Biochemist: The target, a polymer-forming cytoskeletal protein from Myxococcota, reads: MVRGRLDGKGDLRVEGVLEGELDLEGDVAVGPDGTLVGPLRARSIEVAGEVHGDVLAGDTVAIRAGGRVQGDVRARRIAIDDGAALHGGIEMDFDLEEDEEARR

The starting nanobody, numbered sequentially along its chain, reads: QVQLQESGGGLVQPGGSLRLSCAASGSISNIDAVGWYRQAPGKQREPVAISLSGGRLVYAEPVKGRFTISRDNAQNKVYLQMNSLKPEDTAVYYCWLYDRSSRRFSWGQGTQVTVSS

Predicted structure:
Amino acid sequence: MVRGRLDGKGDLRVEGVLEGELDLEGDVAVGPDGTLVGPLRARSIEVAGEVHGDVLAGDTVAIRAGGRVQGDVRARRIAIDDGAALHGGIEMDFDLEEDEEARR
Amino acid sequence: QVQLQESGGGLVQPGGSLRLSCAASGSISNIDAVGWYRQAPGKQREPVAISLSGGRLVYAEPVKGRFTISRDNAQNKVYLQMNSLKPEDTAVYYCWLYDRSSRRFSWGQGTQVTVSS
Repeated sequence: MVRGRLDGKGDLRVEGVLEGELDLEGDVAVGPDGTLVGPLRARSIEVAGEVHGDVLAGDTVAIRAGGRVQGDVRARRIAIDDGAALHGGIEMDFDLEEDEEARR
Repeated sequence: QVQLQESGGGLVQPGGSLRLSCAASGSISNIDAVGWYRQAPGKQREPVAISLSGGRLVYAEPVKGRFTISRDNAQNKVYLQMNSLKPEDTAVYYCWLYDRSSRRFSWGQGTQVTVSS
């Protein structure tokens, strides 16, 4: 594999080392022992391990205790728990509540 | 785009050591992540070691305590010191880097390491 790009609709859990581009419609969780290097795009993203790259979620990014992100984070909602680290910029994409998704 | 070329592979006896070198065609001083992975014939690639900005080092479990990754930003090189080599370390070793500013990976061409009696 020369360069990895993973696209799809499924969810993914990273428990080891992964380098490459991730672009999923589902949820991604980087577990406490996980290290992800590269750009990450998903619906919701949870980081308990380490991410080096920009993180773009269509909905939520949560950085849990012990989680580390070095890169810019963009999402509608961003949660950073006590004991988490973020080195990079934050951009919150607040959206108008008249969208149908907000009622569900 | 940075080009990468590995060297330093070869045949070594179990318990021996090798130092792999990866020459980059451009500056690596601004690069957030550089690393090594390996692939044996017929097997999936597996991570080996990563050097992250800020001095953080990440090693795969099979190589912890035996391998050391380092980089020389002045010479634009990445190294992998491999000690206490075992037959299961036999693989083609590839260096890589991730440039977060361009969101691009660069991958090397690989160097063969063979550990055999």

Where do they meet?

Structural biologist: On the target's strands and adjoining loops, where hydrophobic Val17 and Val37 lie among glycines, His52 and the acidic Glu19, Glu50 and Asp54. Every structure and binding change here is computed, not measured.

Biochemist: How does Ser53Gly/Tyr98Val look for binding?

Structural biologist: Poor; predicted binding deteriorates. Ser53 in CDR2 only grazes the target, but Tyr98 in CDR3 covers target Val37, Gly38 and Pro39. Valine may be too short for that, though the variant has no reliable pose to check.

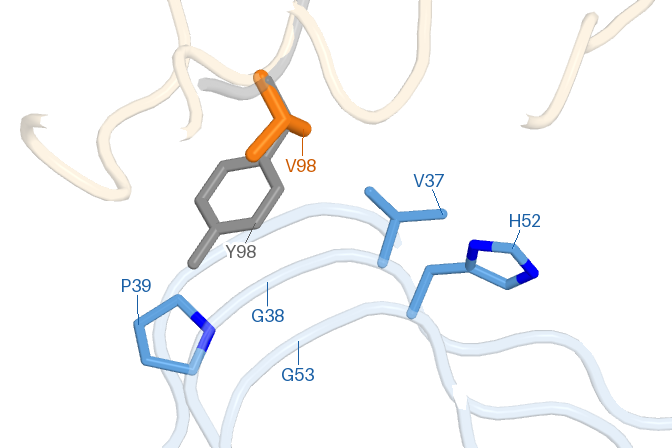
Tyr98Val overlaid on the earlier pose near target Val37, Gly38 and Pro39, with the old side chain gray, the new orange and target residues blue. Dashes in these pictures mark polar contacts in a single prediction; the text goes by what most predictions agree on, which may be fewer bonds.

Biochemist: If Ser53Glu/Arg100Lys were built, would it beat the starting design?

Structural biologist: Probably not; it is predicted to fall short, with no dependable placement. Arg100 in CDR3 pairs with target Asp54. Lysine keeps the charge with less reach, while glutamate adds acid near an acidic surface; either could hurt.

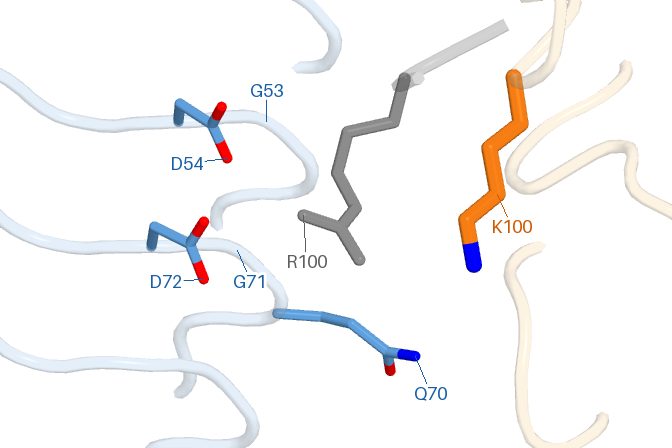
Arg100Lys overlaid on the earlier pose near target Gly53, Asp54 and Gly71.

Biochemist: What does Ser53Tyr/Tyr98His do?

Structural biologist: It erodes predicted binding and leaves the pose uncertain. Histidine offers target Val37 a smaller, more polar ring, and tyrosine adds bulk at 53, but their effects can't be separated.

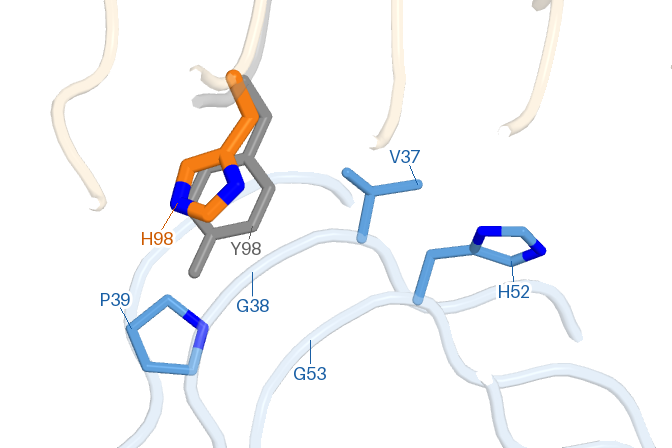
Tyr98His overlaid on the earlier pose near target Val37, Gly38 and Pro39.

Biochemist: Is Val58Pro an improvement?

Structural biologist: Yes, a large predicted one, so it carries forward. In CDR2, valine hardly reaches target Val17 and Thr35, whereas proline rests against both, perhaps also stiffening the backbone. Binder Asp32 gains a hydrogen bond to target His52, although Arg100 loses its salt bridge.

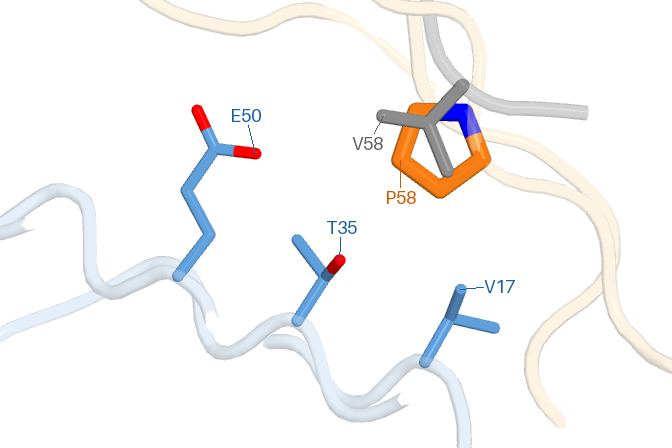
Val58Pro beside target Val17 and Thr35.

Biochemist: True or false: Leu52Met/Arg100Lys binds less well than the best design so far.

Structural biologist: True, far less well in the prediction. Leu52 in CDR2 leans on target His52, and Arg100 now lies against target Gln70 and Gly71. Both replacements are flexible, unbranched chains that may fit less snugly, but no credible pose emerges.

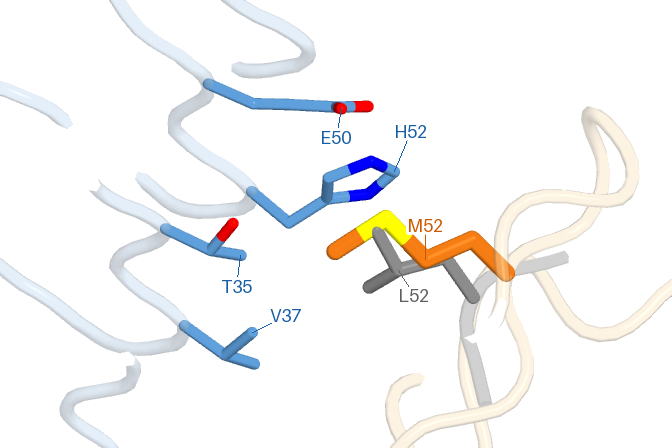
Leu52Met near target Thr35, Glu50 and His52.

Biochemist: Your call on Leu52Tyr: keep, cut or indifferent?

Structural biologist: Cut; predicted binding worsens sharply, and the docking becomes uncertain. The space beside target His52 may take a leucine but not a large, rigid ring.

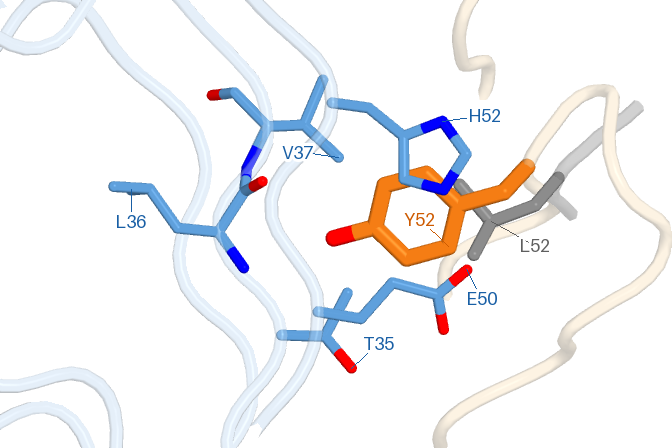
Leu52Tyr overlaid on the earlier pose near target Thr35 and His52.

Biochemist: How does Tyr59Arg/Arg100Trp look?

Structural biologist: Promising; predicted binding improves, and both mutations stay. Tyr59 in CDR2 only brushes target Val17. Arginine instead forms a salt bridge with target Glu50 and hydrogen bonds to the backbone of target Pro32, Ala48 and Gly66, work that suits its several donor groups. Trp100 lies over target Gly53 and Gly71 and hydrogen-bonds to Asp54. Either mutation, or both, could be responsible.

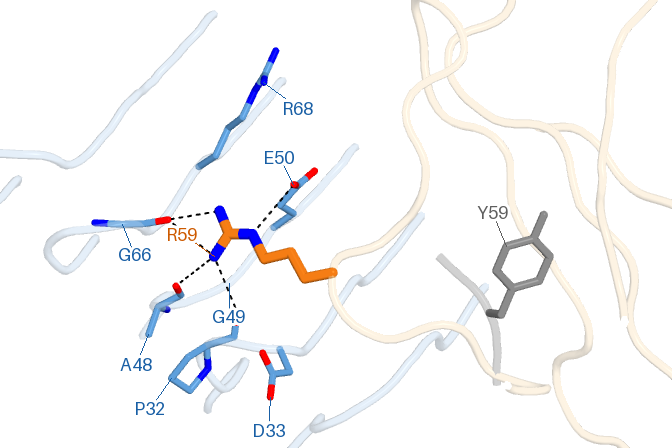
Tyr59Arg, with the old binder overlaid on the new pose, near target Pro32, Ala48, Glu50 and Gly66.

Biochemist: Would Leu52Val/Arg56Lys beat the best design so far?

Structural biologist: Probably not; it is predicted to fall far short. Valine keeps target His52 but loses Thr35. In CDR2, Arg56's salt bridge with target Glu50 fades to a glancing lysine contact. Binder Pro58 and Arg59 also lose contacts, suggesting that the shorter side chains unsettle their neighbours.

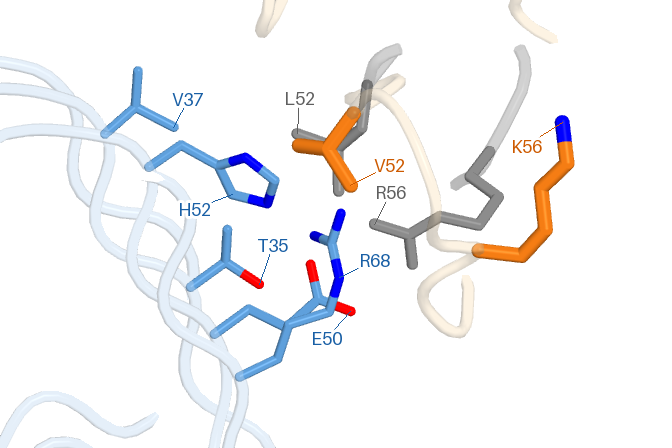
Leu52Val/Arg56Lys near target Thr35, Glu50 and His52.

Biochemist: What does Arg59Lys/Tyr98Met do?

Structural biologist: It erodes predicted binding severely, leaving no trustworthy pose. Lysine is unlikely to reproduce arginine's spread of backbone hydrogen bonds, and methionine lacks tyrosine's flat face. The blame could lie with either.

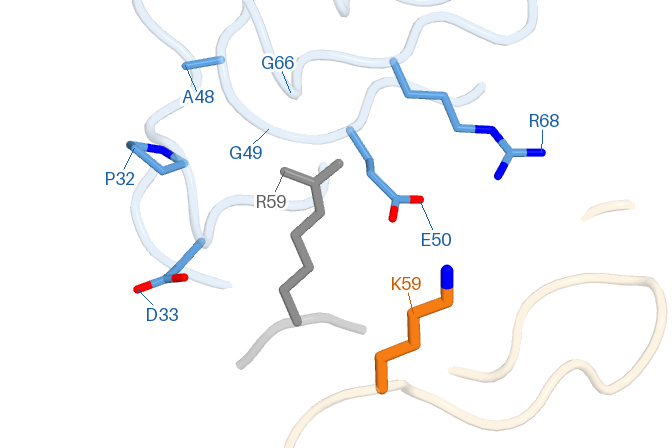
Arg59Lys overlaid on the earlier pose near target Pro32, Ala48, Glu50 and Gly66.

Biochemist: Is Ile50Val an improvement?

Structural biologist: No, predicted binding is roughly equal, so isoleucine stays. Both side chains at this CDR2 position touch target Val17, and the extra carbon seems dispensable.

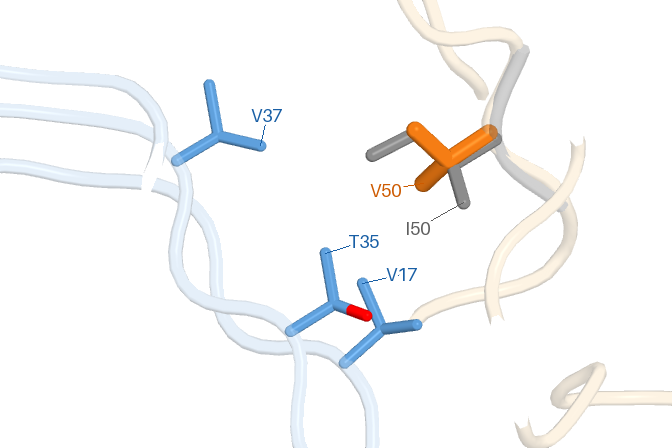
Ile50Val near target Val17, Thr35 and Val37.

Biochemist: True or false: Tyr98Trp/Phe105Ile weakens binding.

Structural biologist: True, and greatly, by the prediction. Tryptophan trades target Pro39 for His52 and Gly53. In CDR3, Phe105 spans target Glu19, Gly20, Val37 and Gly38, and isoleucine gives up Val37. Binder Arg59 also loses its salt bridge, so the reshaped loop may shift the whole fit.

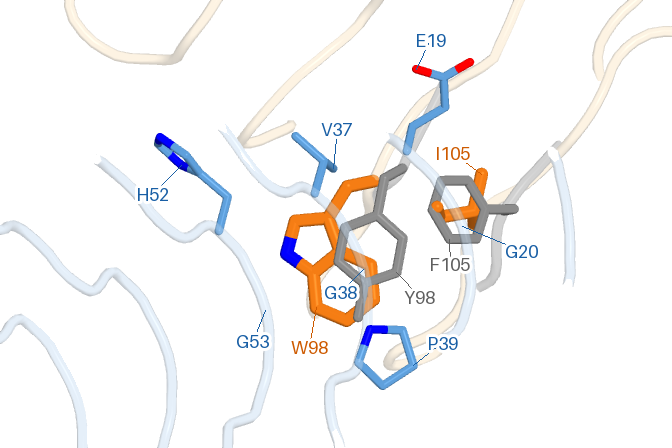
Tyr98Trp/Phe105Ile near target Glu19, Val37, Pro39 and His52.

Biochemist: Your call on Trp100Arg/Arg103Ser?

Structural biologist: Cut; predicted binding drops steeply, without a settled pose. This removes the ring over the target's glycines along with the salt bridges from CDR3's Arg103 to target Asp54 and Asp72. Arginine at 100 apparently cannot compensate.

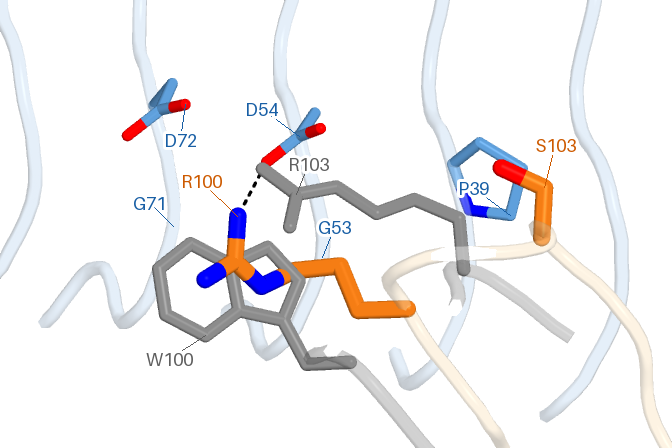
Trp100Arg/Arg103Ser near target Gly53, Asp54, Gly71 and Asp72.

Biochemist: How does Leu52Tyr look now that Arg59 and Trp100 are present?

Structural biologist: Poor again; predicted binding deteriorates badly and the pose is unreliable. Leucine here nestles against target Thr35 and His52, where the ring probably still lacks room.

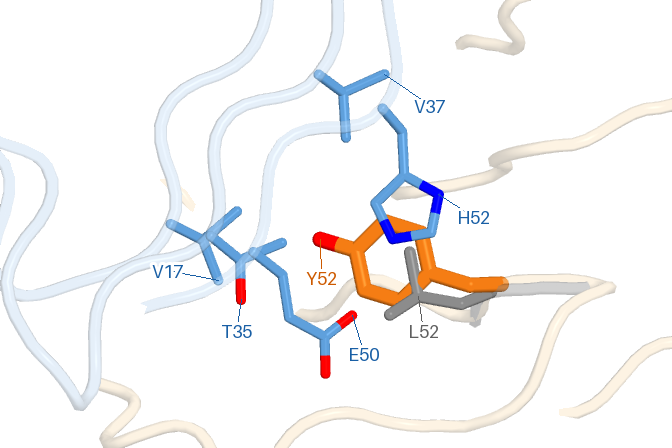
Leu52Tyr overlaid on the earlier pose near target Thr35, Glu50 and His52.

Biochemist: Would Asp32Tyr beat the best design so far?

Structural biologist: Probably not; the prediction is far worse, with no convincing placement. Asp32 in CDR1 touches and hydrogen-bonds to target His52. Tyrosine may both break that bond and crowd the histidine.

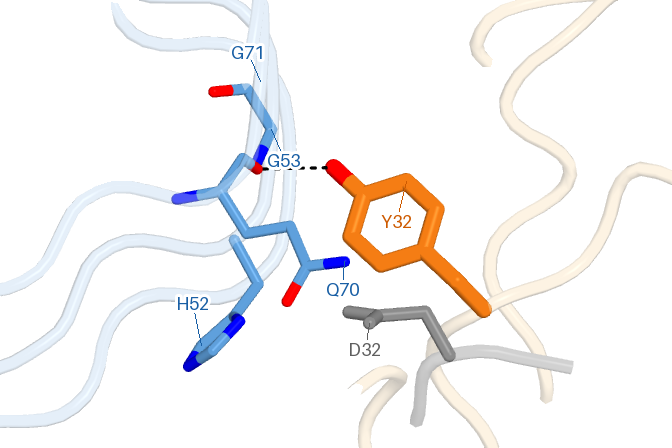
Asp32Tyr near target His52, Gly53 and Gln70.

Biochemist: What does Tyr98Gln/Phe105Tyr do?

Structural biologist: It erodes predicted binding heavily, and the arrangement is unresolved. Both original rings cover target Val37 and Gly38. Glutamine removes one and tyrosine adds a hydroxyl to the other, plausibly making this patch too polar.

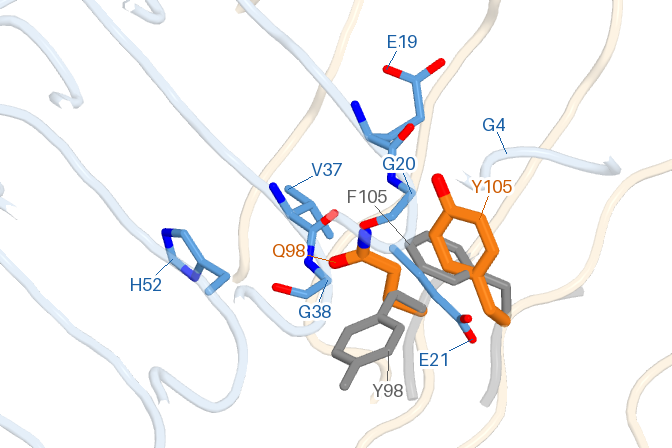
Tyr98Gln/Phe105Tyr overlaid on the earlier pose near target Glu19, Val37 and Gly38.

Biochemist: Is Arg56Tyr an improvement?

Structural biologist: No, a predicted step backward. Tyrosine removes a positive charge near target Arg68 and contacts that residue, but the salt bridge to target Glu50 becomes a neutral hydrogen bond. Binder Pro58 and Arg59 lose contacts too. Arginine's pairing seems worth the nearby repulsion.

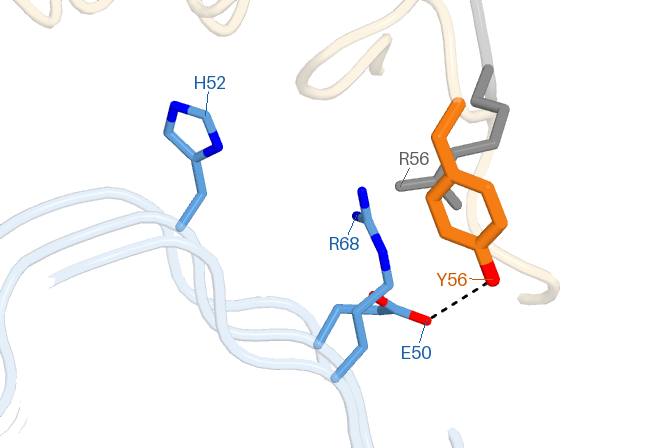
Arg56Tyr near target Glu50 and Arg68.

Biochemist: True or false: Asn30Ser/Ile50Val binds less well than the best design so far.

Structural biologist: False; it is predicted to bind better, and both mutations are kept. Val50 still touches target Val17, and the backbone of framework Gly108 gains a hydrogen bond to target Arg3. Ile50Val alone was neutral, which points to Ser30 or the combination. Yet neither residue at CDR1 position 30 has a steady target contact, so the mechanism is unclear.

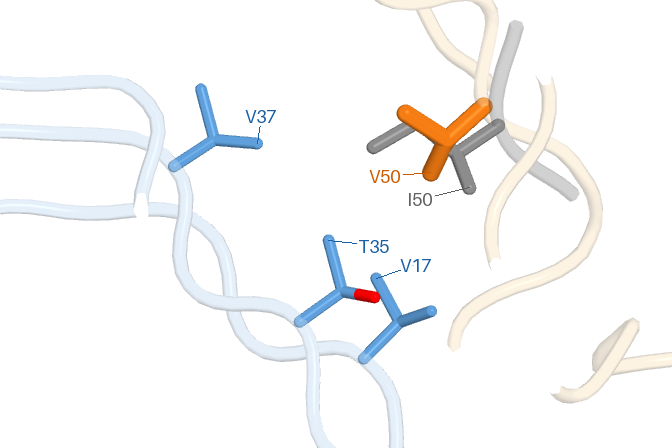
Ile50Val beside target Val17, Thr35 and Val37.

Biochemist: Your call on Tyr98Phe?

Structural biologist: Cut; predicted binding worsens greatly. Tyrosine touches target Val37, Gly38, Pro39 and His52, while phenylalanine keeps only Val37, and binder Gly108 loses its new bond. Only the hydroxyl differs, so it may help seat the ring, although it has no evident hydrogen bond to the target.

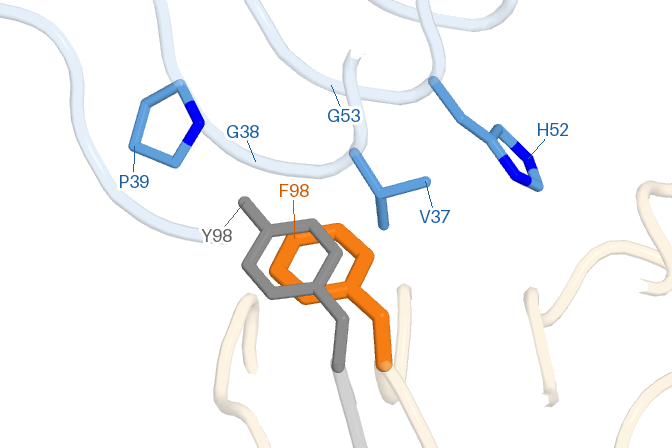
Tyr98Phe near target Val37, Gly38, Pro39 and His52.

Biochemist: How does Arg103Gln look?

Structural biologist: Poor; predicted binding deteriorates sharply. Arginine forms a salt bridge with target Asp54, which the shorter, neutral glutamine scarcely reaches. Charge and length probably both matter.

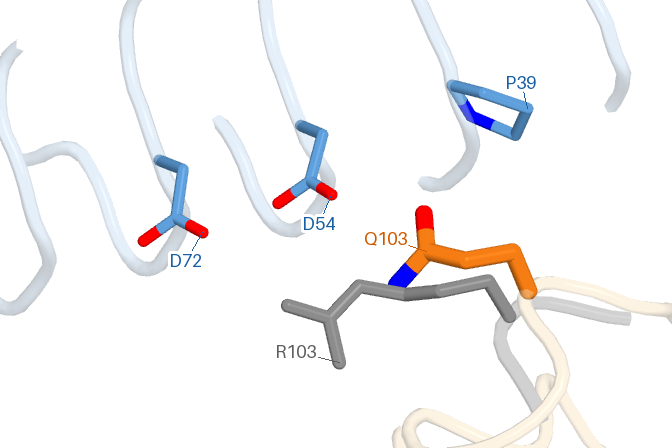
Arg103Gln near target Pro39, Asp54 and Asp72.

Biochemist: Which design comes out best overall?

Structural biologist: The one carrying Asn30Ser/Ile50Val/Val58Pro/Tyr59Arg/Arg100Trp, with a confidently modelled interface and far better predicted binding than the start: QVQLQESGGGLVQPGGSLRLSCAASGSISSIDAVGWYRQAPGKQREPVAVSLSGGRLPRAEPVKGRFTISRDNAQNKVYLQMNSLKPEDTAVYYCWLYDWSSRRFSWGQGTQVTVSS

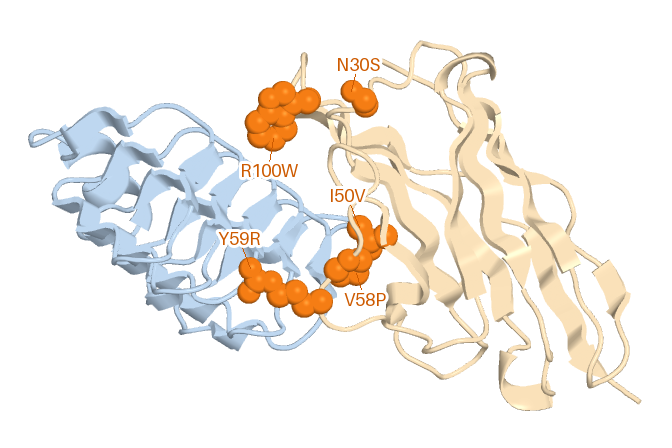
The final complex, with the target pale blue, the binder pale orange and side chains that differ from the start as orange spheres.

Biochemist: So what does this target want from a binder?

Structural biologist: The predictions favor compact hydrophobic residues around target Val17 and Thr35: proline at binder position 58, leucine at 52, and valine or isoleucine at 50. They favor rings over target Val37 and the exposed glycines: Tyr98 with its hydroxyl, alongside Trp96, Trp100, Phe105 and Trp107. They also favor arginines, at 56 against target Glu50, at 59 against loop backbone and at 103 against target Asp54.

They argue against tyrosine at binder positions 32 and 52, which both adjoin target His52, and against neutral residues at 56 or 103. Every variant replacing Tyr98 or swapping arginine for lysine is also predicted to bind worse, though most of those carry a second mutation.